User: The target is ribosome hibernation promoting factor from Acidobacteriota, possibly just one domain of it.

Target sequence: MRGRDTMRISYTGRQMEITPTLRAFTEKRLLKLSRLLRDRLDVHVVLTAEKHRRAAEITLKFRDHVLVALEETSEAKESIGRALLKLERQALRFFEKRRSRKRRRPSSSARMNVLARSRQDHRAREVLRTERVPIEPLSVEDAVVAEELKERGVVVFRNPETGRVNVLYRRADGNLSLIEPGP

Starting minibinder: SEEELREELRERMRFMSPEFREVFRIFYNKVMKELDDGGGGDDDEEEAAFRLLRRAMRQLLLLQEAEQQ

A model of the two together, with the target as the first chain:
């Protein structure tokens, strides 16, 4: 009877307690998912409370796949339920192996264009400039990136020029900094 | 608190491949060094740095997920 661990679950509560009721709800749903997937699950649940909002961020590893779901509602149980349903759908897609993976991540070329224009823009703009030129969006994706970088923001991406993962972020002094791992 | 952050990040790094873990480690060390160099005593700046680290962790996990197939 012992030795049949169907899952490993860990929890992080931010500004809220993870009550026994929430654990029981979550674990019951995860047990059903473990049986459906016929595999041992490794799960981490982050619950965050802010004002009247309750966010659930759940990371699930089964076999060699790692899946992530994020949901935010006014109730923690609902957020967990929605996140778990999303994870179930994602996991079942791996079983079917028919799904097209045409979902586009934010365009890496758009981000690189923003950086290149920032570095090369020497036009006669005399308003409040530092050594670094402000980034102006060129497209909808550029606007999303610019919004993510506001006020201590960060954007991670796979750099198509180097094939490596980069981190672009806004420092406390307002400047942008790029983390580009070495060879 | 910083200890709570470290525990959360350690748990979530278990789900990262070596490549993504290394990138996060470099970023974490850089952000924390910048926080220390800036005087380190401002609770607002500390919370902003923690939020930044959590956002990067989330994005790294999502990027890793997107690349798995």
């Amino acid at each position: 009877m012992r030795g049949r661990d169907t899952m490993r679950i860990s929890y992080t509560g931010r500004q809220m307690e993870i009550t026994p009721t929430l654990r029981a709800f979550t674990e019951k749903r995860l047990l059903k998912l473990s049986r459906l997937l016929r595999d041992r699950l490794d799960v981490h649940v982050v619950l965050t409370a802010e004002k009247h909002r309750r966010a659930a961020e759940i990371t699930l590893k089964f076999r060699d796949h790692v899946l992530v779901a994020l949901e935010e509602t006014s109730e923690a149980k609902e957020s967990i339920g929605r996140a778990l349903l999303k994870l179930e759908r994602q996991a079942l897609r791996f079983f079917e192996k028919r799904r097209s993976r045409k979902r586009r991540r934010p365009s890496s070329s758009a981000r690189m264009n923003v950086l290149a224009r920032s570095r090369q823009d020497h036009r006669a703009r005399e308003v409040l400039r530092t050594e670094r030129v402000p980034i102006e969006p060129l497209s909808v994706e550029d606007a999303v990136v610019a919004e993510e970088l506001k006020e201590r923001g960060v954007v991670v991406f796979r750099n198509p020029e180097t094939g490596r993962v980069n981190v672009l972020y806004r420092r406390a002094d307002g400047n942008l900094s790029l983390i580009e791992p070495g060879p | 608190s910083e200890e709570e952050l470290r525990e959360e990040l350690r748990e979530r790094m278990r789900f990262m491949s070596p490549e993504f873990r290394e990138v996060f480690r470099i970023f974490y060390n850089k952000v924390m060094k910048e926080l220390d160099d800036g005087g380190g005593g401002d609770d607002d700046e500390e919370e902003a740095a923690f939020r930044l680290l959590r956002r990067a962790m989330r994005q790294l996990l999502l990027l890793q997920e997107a690349e798995q197939q």

All structures and binding outcomes here are computed predictions, with no experiments behind them.

Does Glu45→Asp in the binder reduce binding to the target?

Model: No, predicted binding holds. Glu45, in helix 3, forms a salt bridge with target Arg152, while the shorter Asp makes no steady contact. That bridge seems dispensable, perhaps because binder Arg55 now hydrogen-bonds to the Arg152 backbone. The starting design stays the best so far.

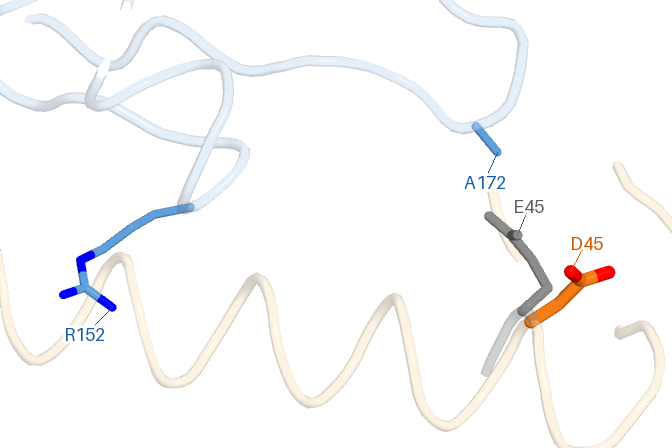
Glu45→Asp near target Arg152 and Ala172, with the old side chain gray, the new one orange and target residues blue. These views use one predicted model apiece and draw its polar contacts as dashes; only those that persist from model to model count as bonds in the text.

User: Can the Ile26→Pro variant out-bind the best design so far?

Model: No, it is predicted to fall far short. Ile26, in helix 2, rests against target Ile179 and Pro181. With proline, no reliable binding arrangement emerges. Proline lacks the backbone NH that a helix needs, so it probably distorts helix 2 as well as removing a hydrophobic contact.

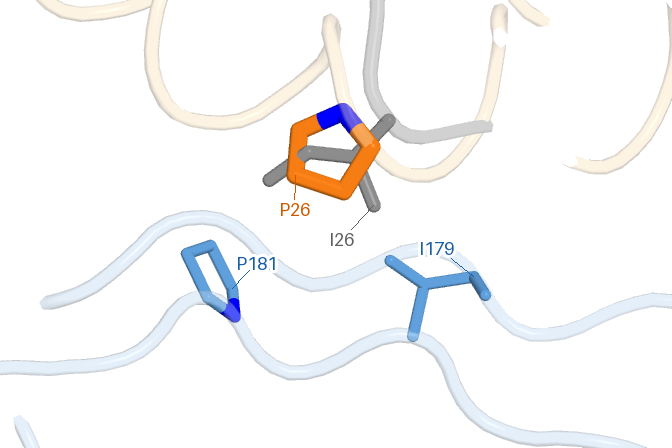
Ile26→Pro, overlaid on the earlier pose, with target Ile179 and Pro181.

User: If you tried Phe27→Tyr, what would you anticipate?

Model: Essentially no change in predicted binding. Phe27, in helix 2, lies against target Val167, Tyr169 and Ile179. Tyrosine keeps all of these and also reaches target Val154, so the patch appears to accept either ring.

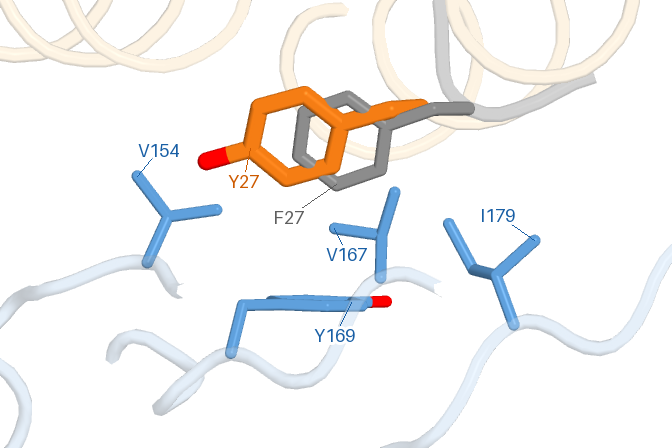
Phe27→Tyr with target Val154, Val167, Tyr169 and Ile179.

User: What consequence does Lys30→Phe have for binding?

Model: Predicted binding is about the same. Lys30, in helix 2, touches target Ile179, and the ring adds target Val127, Tyr169 and Arg171. Binder Glu34 meanwhile stops packing against Tyr169, so gains and losses may cancel.

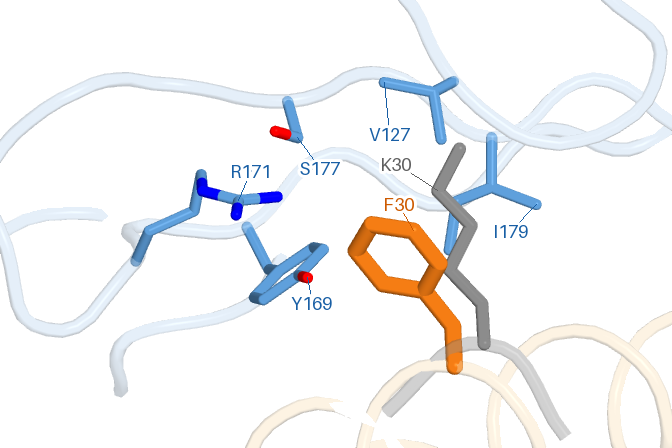
Lys30→Phe with target Val127, Tyr169, Arg171 and Ile179.

User: Does Gln69→Glu weaken binding?

Model: No, it holds in the prediction. Gln69, the binder's last residue, only grazes target His65, and glutamate lies against target Lys102 instead. A chain end is often mobile, which may be why the swap matters so little.

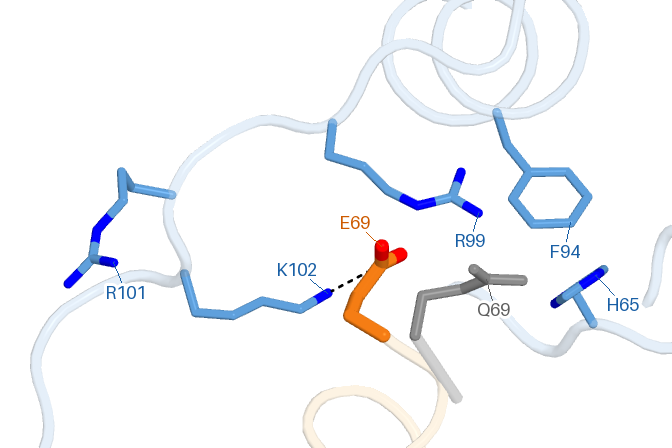
Gln69→Glu with target His65 and Lys102.

User: Can Gln59→Ile beat the best design so far?

Model: No, its predicted binding is far weaker. Gln59, in helix 3, hydrogen-bonds to the backbone of target Val154 and Val156. Isoleucine still touches Val156 but cannot make those bonds. The binder shifts, and helix 1 loses contacts with target Thr12, Arg14 and His44. The glutamine's amide likely fixes the binder's position along this strand.

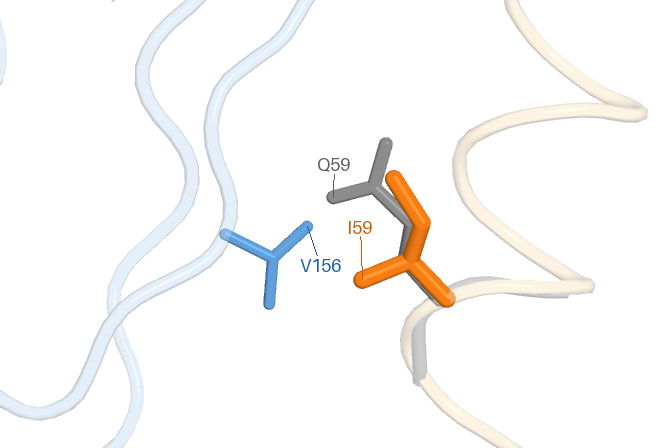
Gln59→Ile with target Val156, the old binder overlaid on the new pose.

User: What would you expect from Phe15→Ser?

Model: Essentially no change in computed binding. Phe15, in helix 1, covers target Asp42, Val43, His44, Thr59, Lys61 and Val66. Serine holds none of them steadily, the binder shifts, and its Glu8 and Glu11 lose contacts too. The contacts don't explain the tie, though it suggests that helix 1 contributes less than it appears to.

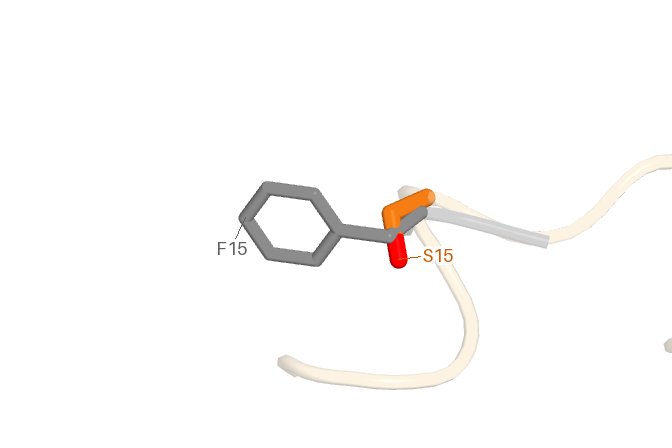
Phe15→Ser, the old binder overlaid on the new pose, with no target residue near enough to draw.

User: What does Leu60→Pro do to binding?

Model: Predicted binding becomes much weaker. Leu60, in helix 3, sits against target Val156. Proline has no lasting contact, and the binder shifts, rearranging how helix 2 meets the target. A disrupted helix right beside binder Gln59 is a plausible cause, though its effect can't be separated from the loss of the leucine.

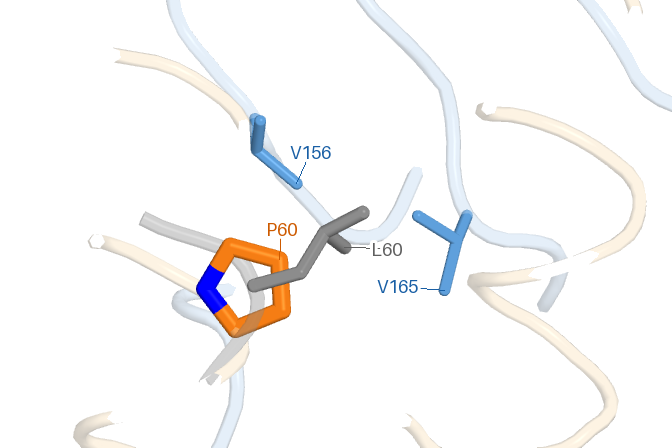
Leu60→Pro with target Val156 and Val165.

User: Does Arg55→Asp reduce binding?

Model: No, modelled binding holds despite the reversed charge. Arg55, in helix 3, forms a salt bridge with target Glu148, whereas aspartate rests against target Val154. This bridge also looks optional, as ion pairs exposed to water often are.

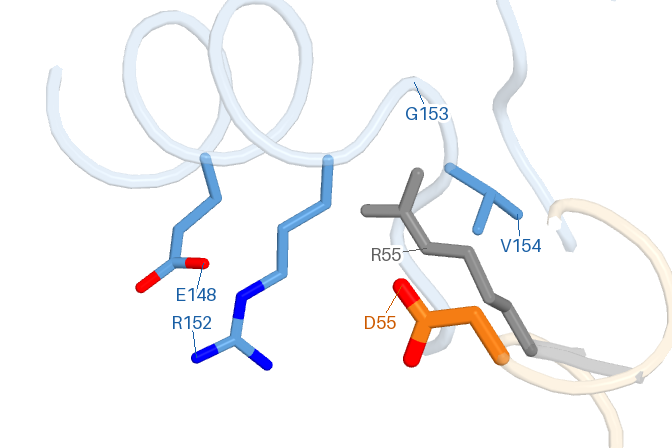
Arg55→Asp with target Glu148, Arg152 and Val154.

User: Can the Arg12→His variant outdo the best design so far?

Model: No, the prediction is a tie. Arg12, in helix 1, touches target His44 and pairs with target Glu57. Histidine keeps the His44 contact and gives up the salt bridge at no apparent cost.

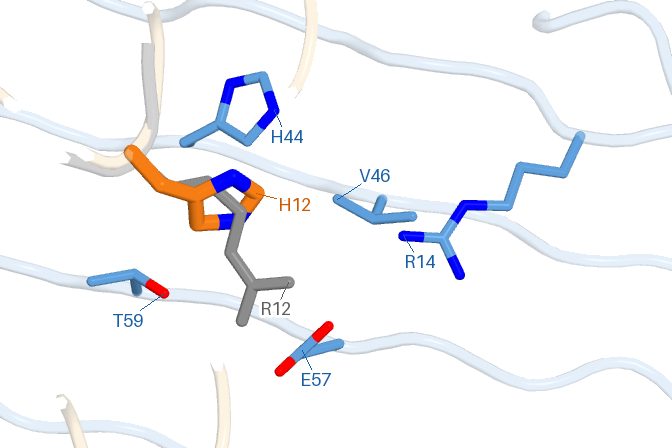
Arg12→His with target His44 and Glu57.

User: If you tried Arg58→Phe, what would you anticipate?

Model: Little predicted change. Arg58, in helix 3, lies against target Glu57 and Leu70 and forms a salt bridge with Glu57. Phenylalanine touches both and adds target Val68, so hydrophobic contact may make up for the lost bridge.

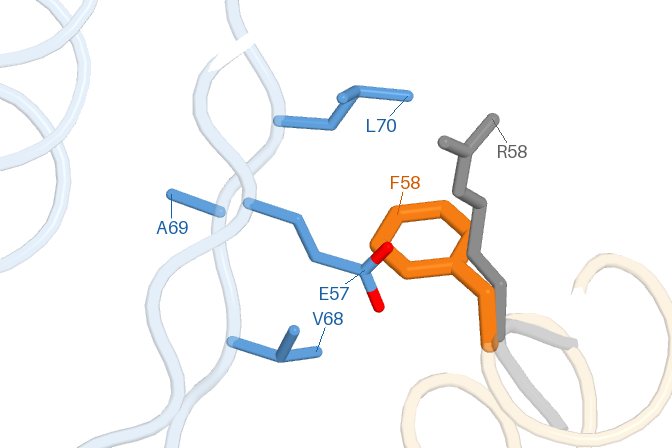
Arg58→Phe with target Glu57, Val68 and Leu70.

User: What consequence does Gln59→Met have?

Model: Binding is predicted to be far weaker. The hydrogen bonds to the backbone of target Val154 and Val156 vanish, and the binder docks differently, with methionine against target Val167. Methionine is unbranched and close to glutamine in size, yet fares badly like isoleucine, which points to the amide as the important feature.

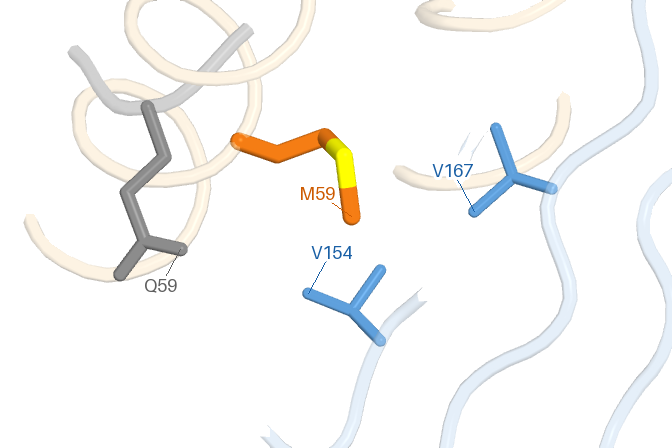
Gln59→Met with target Val154 and Val167, the old binder overlaid on the new pose.

User: Does Leu52→Trp reduce binding?

Model: No, predicted binding is about level. Leu52, in helix 3, nestles against target Arg152, Gly153, Val154 and Tyr169. Tryptophan trades Gly153 and Val154 for target Arg171 and a hydrogen bond to the Arg152 backbone. Binder Glu34 and Ala56 lose some packing, so the larger ring seems only to redistribute contacts. The starting design remains the best so far.

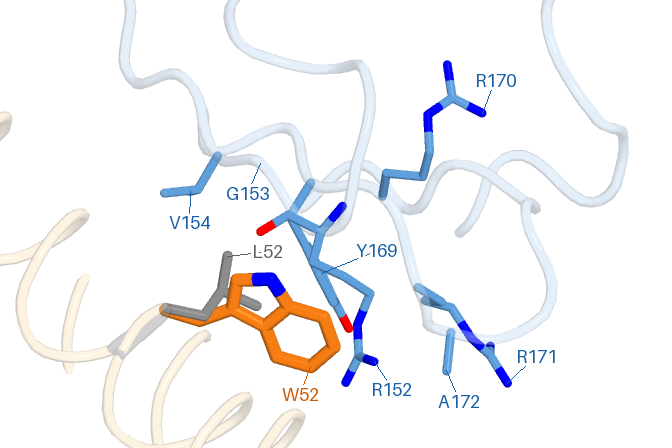
Leu52→Trp with target Arg152, Val154, Tyr169 and Arg171.

User: Can Arg58→Thr out-bind the best design so far?

Model: Yes, it is predicted to bind better. Threonine replaces the salt bridge to target Glu57 with a hydrogen bond and still packs against that residue. Since phenylalanine only ties, removing the charge seems insufficient. A compact side chain that keeps a polar link to Glu57 may fit better than either large one. Thr58 is carried forward.

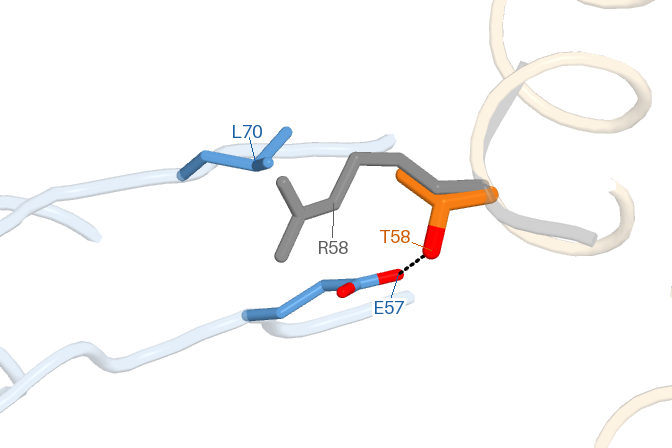
Arg58→Thr with target Glu57 and Leu70.

User: What would you anticipate from adding Glu65→Met to that design?

Model: A predicted improvement. Glu65, late in helix 3, touches target Leu67 and hydrogen-bonds to the backbone of target Val68. Methionine loses that bond but packs against both residues, and a nonpolar chain plausibly suits them better than a charged one. The gain comes despite binder Lys30 now lying near the like-charged target Arg171. Met65 is kept.

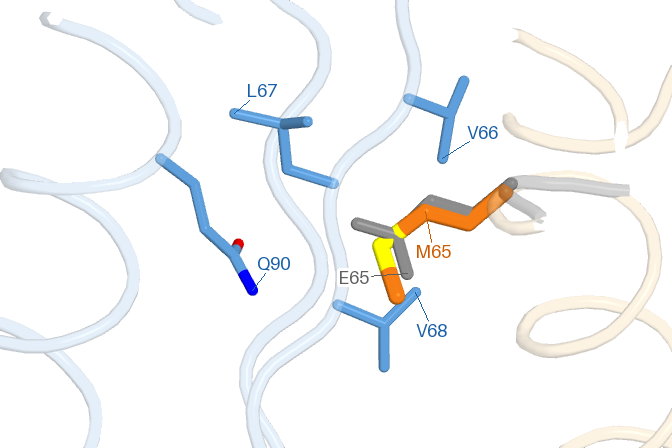
Glu65→Met with target Leu67 and Val68.

User: Which design is best overall, and what does this target want from a binder?

Model: The best carries Arg58→Thr and Glu65→Met. Its interface is modelled with confidence, and its predicted binding is far better than the starting design's.

Final sequence: SEEELREELRERMRFMSPEFREVFRIFYNKVMKELDDGGGGDDDEEEAAFRLLRRAMTQLLLLQMAEQQ

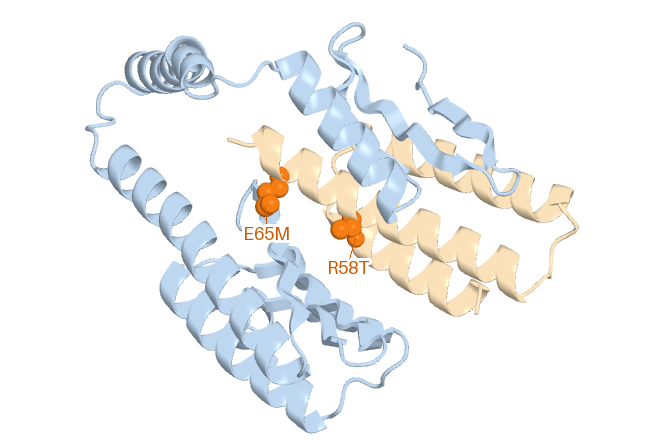
The final complex, with the target pale blue, the binder pale orange and the changed side chains as orange spheres.

The predictions favor glutamine at binder position 59, bonding to the backbone of target Val154 and Val156. Along the same helix, they favor a small polar residue at 58 facing target Glu57, and a flexible hydrophobic one at 65 against target Leu67 and Val68.

Binder Ile26, Phe27, Leu52 and Leu60 cover the target's hydrophobic surface around Val154, Val156, Val167, Tyr169 and Ile179. Larger side chains at 27, 30 and 52 are tolerated without predicted gain. The salt bridges from binder positions 12, 45 and 55 each look dispensable, as does the ring at 15.

The changes to avoid, according to the predictions, are proline at helical positions 26 and 60 and a hydrophobic replacement for Gln59.